# Nanobody design against a Paracoccus DUF2849 protein

The target is a DUF2849 domain-containing protein from an unclassified Paracoccus, and the sequence used may be a single domain of it. The site is mostly an alanine-rich helical surface, with nearby strand and loop residues.

Target sequence: MARATHHIVTASDLRSGEVVYLTARNDWSVRMCDAQVMDAPDAAAASLAWAELQQADIVGPYLTSVQVQQGHAAPDHFREAFRATGPSNRFHGKQERA

Starting nanobody (VHH, 118 residues): QVQLVEYGGGSVQAGGYLRLSCVASGSSFSSYLMGWYRQAPGKERELVASILNPSNINYADSVKGRFTISRDNAKNTVYLQMNSLKPEDTAVYYCAAMDYSSLRWSYWGQGTQVTVSS

Numbering runs sequentially along each chain, not by an antibody scheme. All structures and binding effects here are computed, and none has been tested experimentally. Every swap is in the nanobody, and each mutant is compared with the parent, the best design up to that point.

## 1. L52D + N56K

In CDR2, L52 rests against target D42, while N56 grazes target A46. Predicted affinity falls sharply, and the mutant has no reliable binding pose. Aspartate beside D42 probably brings charge repulsion, though the lysine may also contribute.

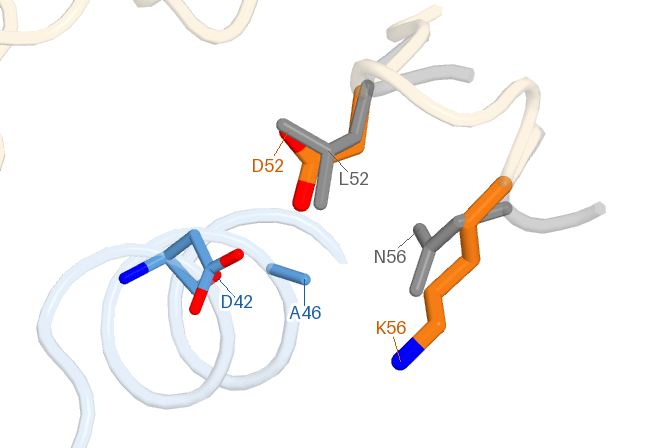
L52D + N56K overlaid on the parent's pose near D42 and A46, with old side chains gray, new ones orange and target residues blue. Here and below, any dashes link polar atoms that lie close in one sampled model; the text counts only contacts that most of the models share.

## 2. L33I + L103V

L33 in CDR1 contacts target A45, and L103 in CDR3 meets target H7, P41 and L63. The pair is expected to hurt badly, leaving the docking uncertain. Both replacements stay hydrophobic but branch nearer the backbone, and valine is shorter, so shape or reach may be the problem.

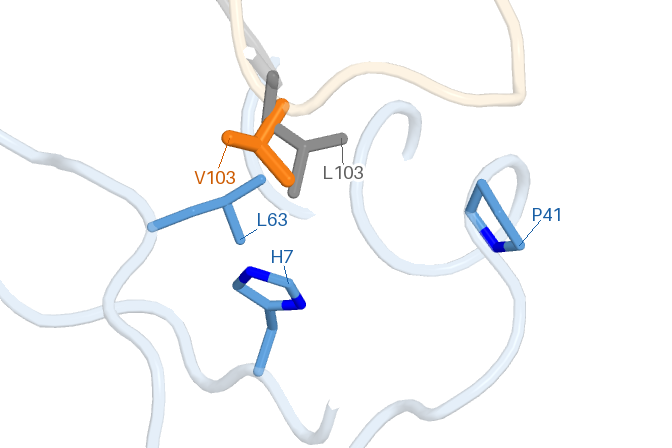
L103V beside target H7, P41 and L63.

## 3. M98A + Y100E

These CDR3 residues share target A45, and Y100 also covers target P41 and D42. Predicted affinity drops steeply, with no dependable pose. The swaps remove nonpolar bulk and bring a negative charge toward D42, and either could explain the loss.

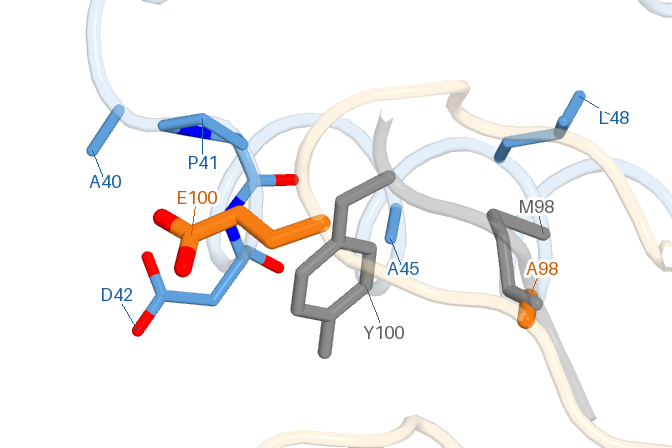
M98A + Y100E on the parent's pose, near target P41, D42 and A45.

## 4. S50Y + N56S

CDR2 residues S50 and N56 only brush target A49 and A46, respectively. Predicted affinity rises, and this mutant becomes the parent. Y50 hydrogen-bonds to the backbone of target A46 and lies against A49, W50 and L53, while S56 remains marginal. Binder L33 also gains target A49, and binder L103 gains A45. The ring plausibly fills space that serine left empty, although neither swap is tried alone.

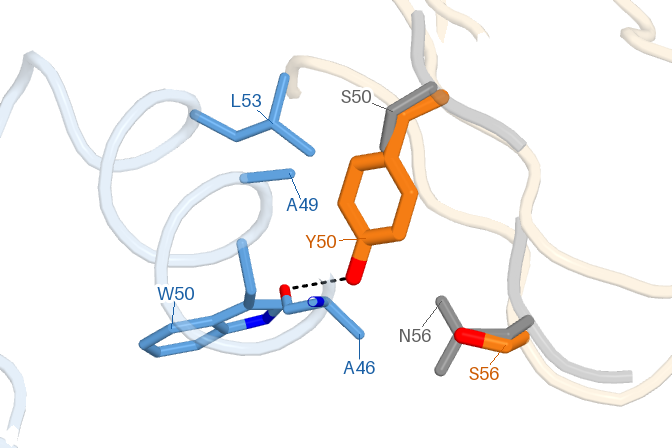
S50Y + N56S beside target A46, A49, W50 and L53.

## 5. N58K + Y59I

In CDR2, N58 lightly touches target W50 and L53, and Y59 just reaches L53. A large loss of affinity is predicted, and the nanobody cannot be placed reliably. Such faint contacts do not explain the result.

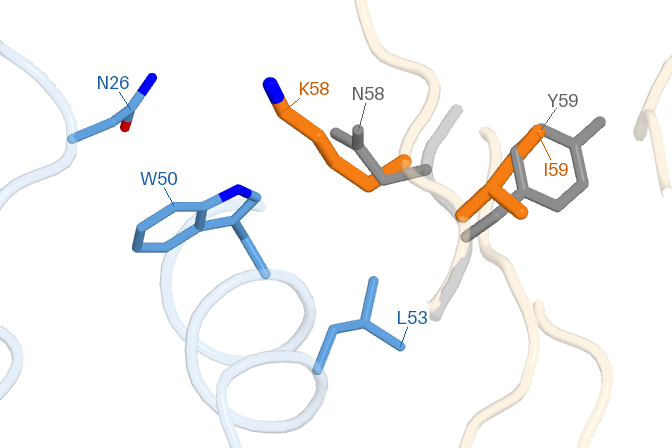
N58K + Y59I near target W50 and L53.

## 6. N53S + L103Y

N53 in CDR2 has no stable contact, whereas L103 now meets target H7, A44, A45 and L63. The swaps are expected to help, and both carry forward. Y103 keeps A44, A45 and L63 and trades H7 for P41. Its broad ring may better cover this nonpolar patch between helix and strand. S53 makes no lasting contact but could act indirectly.

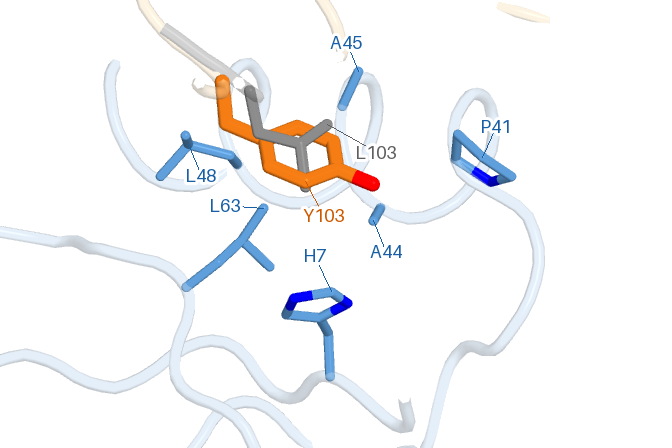
L103Y among target H7, P41, A44, A45 and L63.

## 7. Y50R + Y103R

Y50 spans target A46, A49, W50 and L53, and Y103 spans target P41, A44, A45 and L63. Predicted affinity collapses, and no convincing pose emerges. These largely nonpolar patches probably offer little compensation for burying arginine's charge.

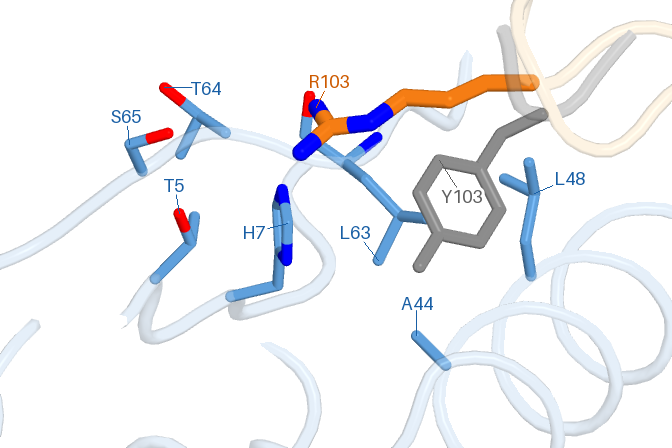
Y103R on the parent's pose, near target A44, L48 and L63.

## 8. N58M + Y100H

N58 currently leans on target W50, and Y100 on target P41, D42 and A45. This combination is expected to hurt. M58 retains W50, but H100 only skims its former partners, suggesting that the smaller, more polar ring covers the start of the helix less well.

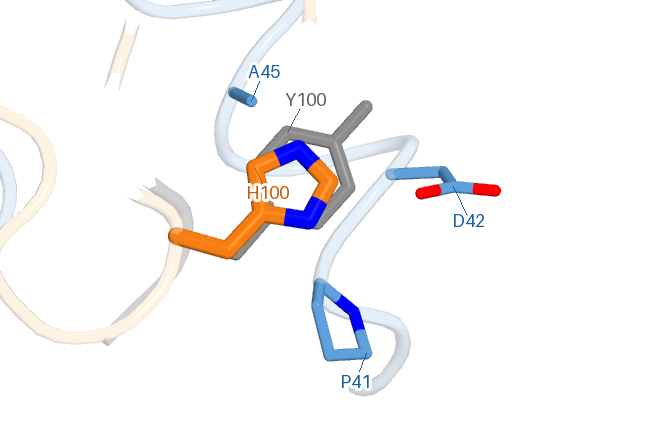
Y100H beside target P41, D42 and A45.

## 9. S56K + Y103N

S56 grazes target A46, while Y103 covers the patch from target P41 to L63. Predicted affinity falls a long way, and the binding mode is unresolved. Short, polar asparagine likely cannot replace the ring. Lysine at 56 also appears in mutant 1, but its own effect is never isolated.

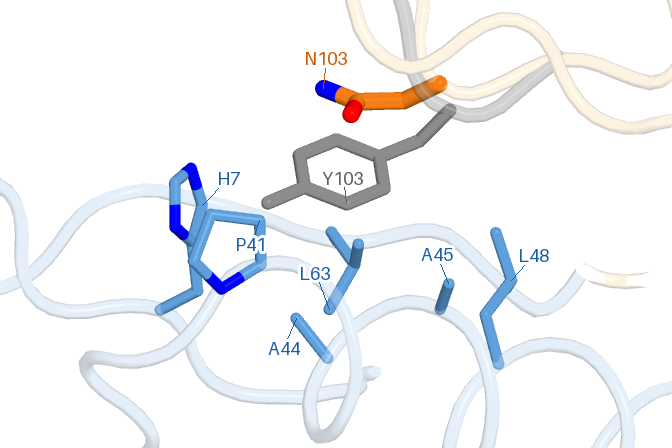
Y103N on the parent's pose, near target P41, A44, A45 and L63.

## 10. L52F + Y100F

L52 contacts target D42, and Y100 contacts target P41, D42 and A45. Predicted affinity is essentially unchanged, so the parent stays. Both phenylalanines preserve those contacts, which suggests that position 100 relies on its ring more than its hydroxyl.

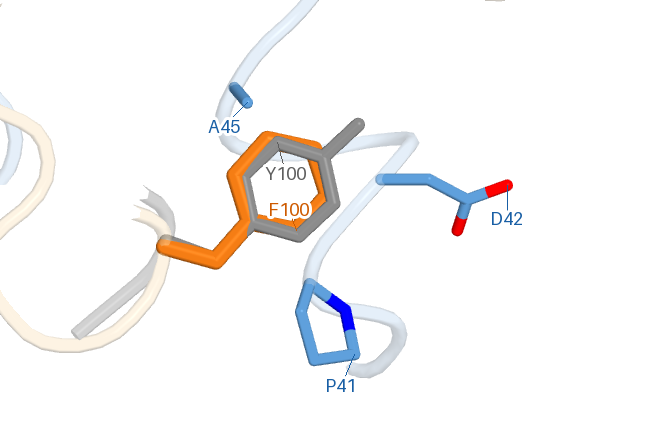
Y100F beside target P41, D42 and A45.

## 11. L33Y + Y100V

L33 sits against target A45, A46 and A49, with Y100 over the neighboring P41, D42 and A45. The swaps are expected to hurt severely, and the pose is uncertain. Tyrosine may crowd the helix at 33, while valine may be too short at 100.

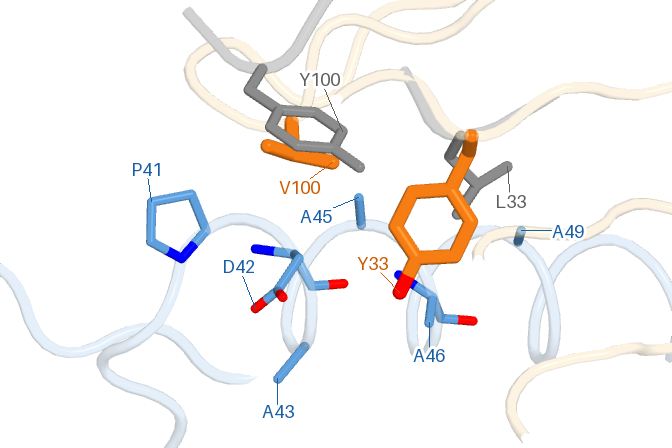
L33Y + Y100V on the parent's pose, near target P41, D42, A45, A46 and A49.

## 12. Y50H + Y103K

Y50 lies along the target helix from A46 to L53, and Y103 reaches across to target L63. Predicted affinity plunges, without a trustworthy pose. As in mutant 7, more polar side chains probably suit these hydrophobic surfaces poorly.

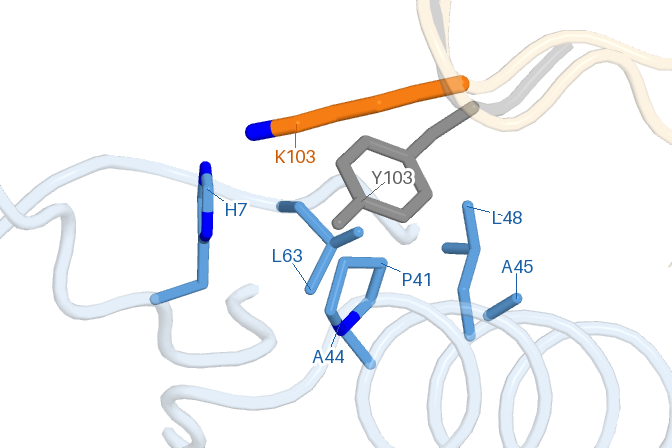
Y103K on the parent's pose, near target P41, A44, A45 and L63.

## 13. N58S + S102T

N58 touches target W50, and S102 in CDR3 has no consistent partner. Predicted affinity rises, making this the new parent. S58 only brushes target W50 and L53, and T102 still lacks a steady contact. The contacts do not account for the gain, which might come from loop shape.

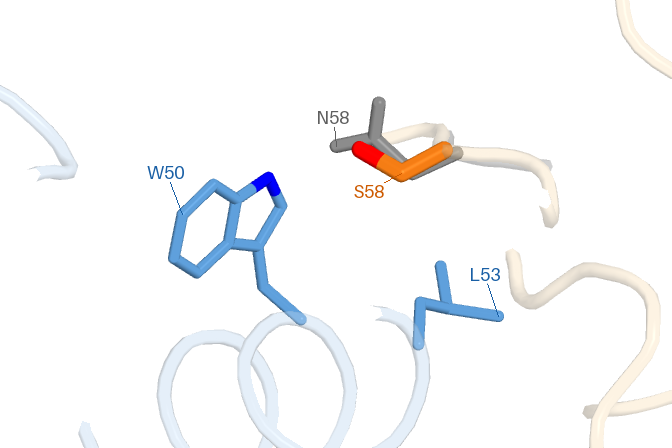
N58S beside target W50 and L53.

## 14. Y50S + Y103L

These swaps restore the starting residues where Y50 meets target A46 through L53 and Y103 meets target P41, A44, A45 and L63. The reversal is expected to hurt greatly. S50 merely grazes A49, L103 keeps only A45 and L63, and binder L33 loses A46. This supports the tyrosines' importance as a pair, without separating their shares.

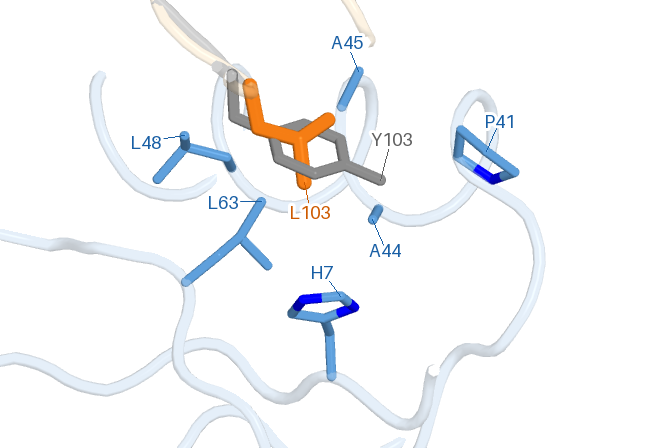
Y103L among target P41, A44, A45 and L63.

## 15. L33I + Y100K

L33 contacts target A45, A46 and A49, and Y100 contacts target P41, D42 and A45. Predicted affinity falls heavily, and no pose is well supported. Lysine could in principle pair with D42, but it lacks the ring's flat surface. L33I, shared with mutant 2, may also be responsible.

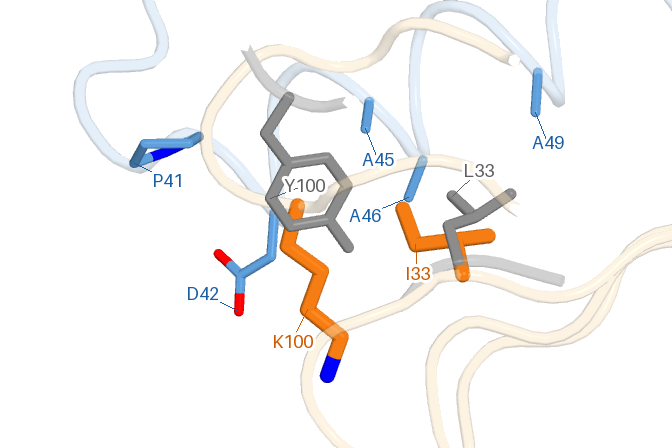
L33I + Y100K on the parent's pose, near target P41, D42, A45, A46 and A49.

## 16. Y50F + S56W

Y50 hydrogen-bonds to the backbone of target A46, a residue that S56 just reaches. Predicted affinity holds about level, and the parent is kept. F50 loses the hydrogen bond but still covers target A46, A49, W50 and L53, while W56 settles against A43 and A46. Either the bond matters little or the tryptophan offsets its loss.

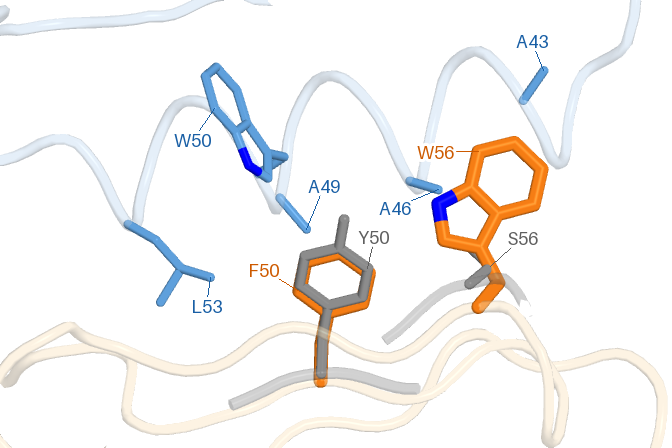
Y50F + S56W beside target A43, A46, A49, W50 and L53.

## The resulting design

The best design is mutant 13, carrying S50Y + N53S + N56S + N58S + S102T + L103Y. Its predicted binding is far better than the starting nanobody's, and its interface is modeled with confidence.

Final sequence: QVQLVEYGGGSVQAGGYLRLSCVASGSSFSSYLMGWYRQAPGKERELVAYILSPSSISYADSVKGRFTISRDNAKNTVYLQMNSLKPEDTAVYYCAAMDYSTYRWSYWGQGTQVTVSS

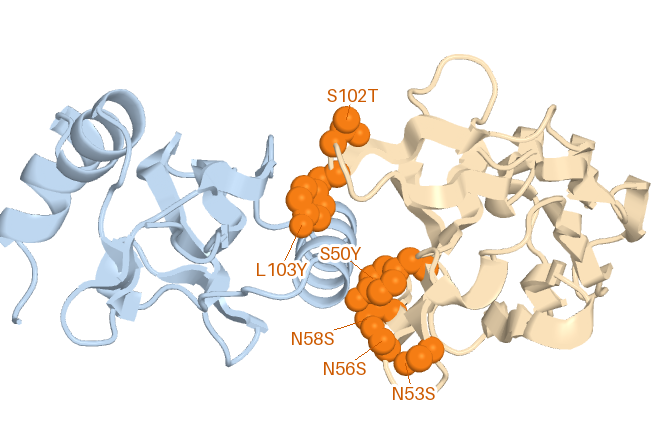
The final complex, with the target pale blue, the binder pale orange and side chains that differ from the start as orange spheres.

## What the target wants from a binder

The predictions favor broad, uncharged side chains over the alanine-rich helix. Aromatic rings suit binder position 50 (against target A46, A49, W50 and L53), position 100 (P41, D42 and A45) and position 103 (P41, A44, A45 and L63). Tyrosine serves at each, and phenylalanine appears tolerated at 50 and 100.

Around these, the models favor keeping binder L33 and M98 against the helix, and leucine or phenylalanine at 52 beside target D42. Serine suits 58, though the reason is unclear. The framework contributes too, although it is never varied: binder L47 contacts target A49 and L53, and binder Y37 joins CDR3's W105 in hydrogen-bonding to target E52.

The predictions disfavor charged, small or more polar replacements for the rings, acidic residues near target D42, and isoleucine or tyrosine at binder 33. Because the swaps all come in pairs, each single-position preference remains an inference.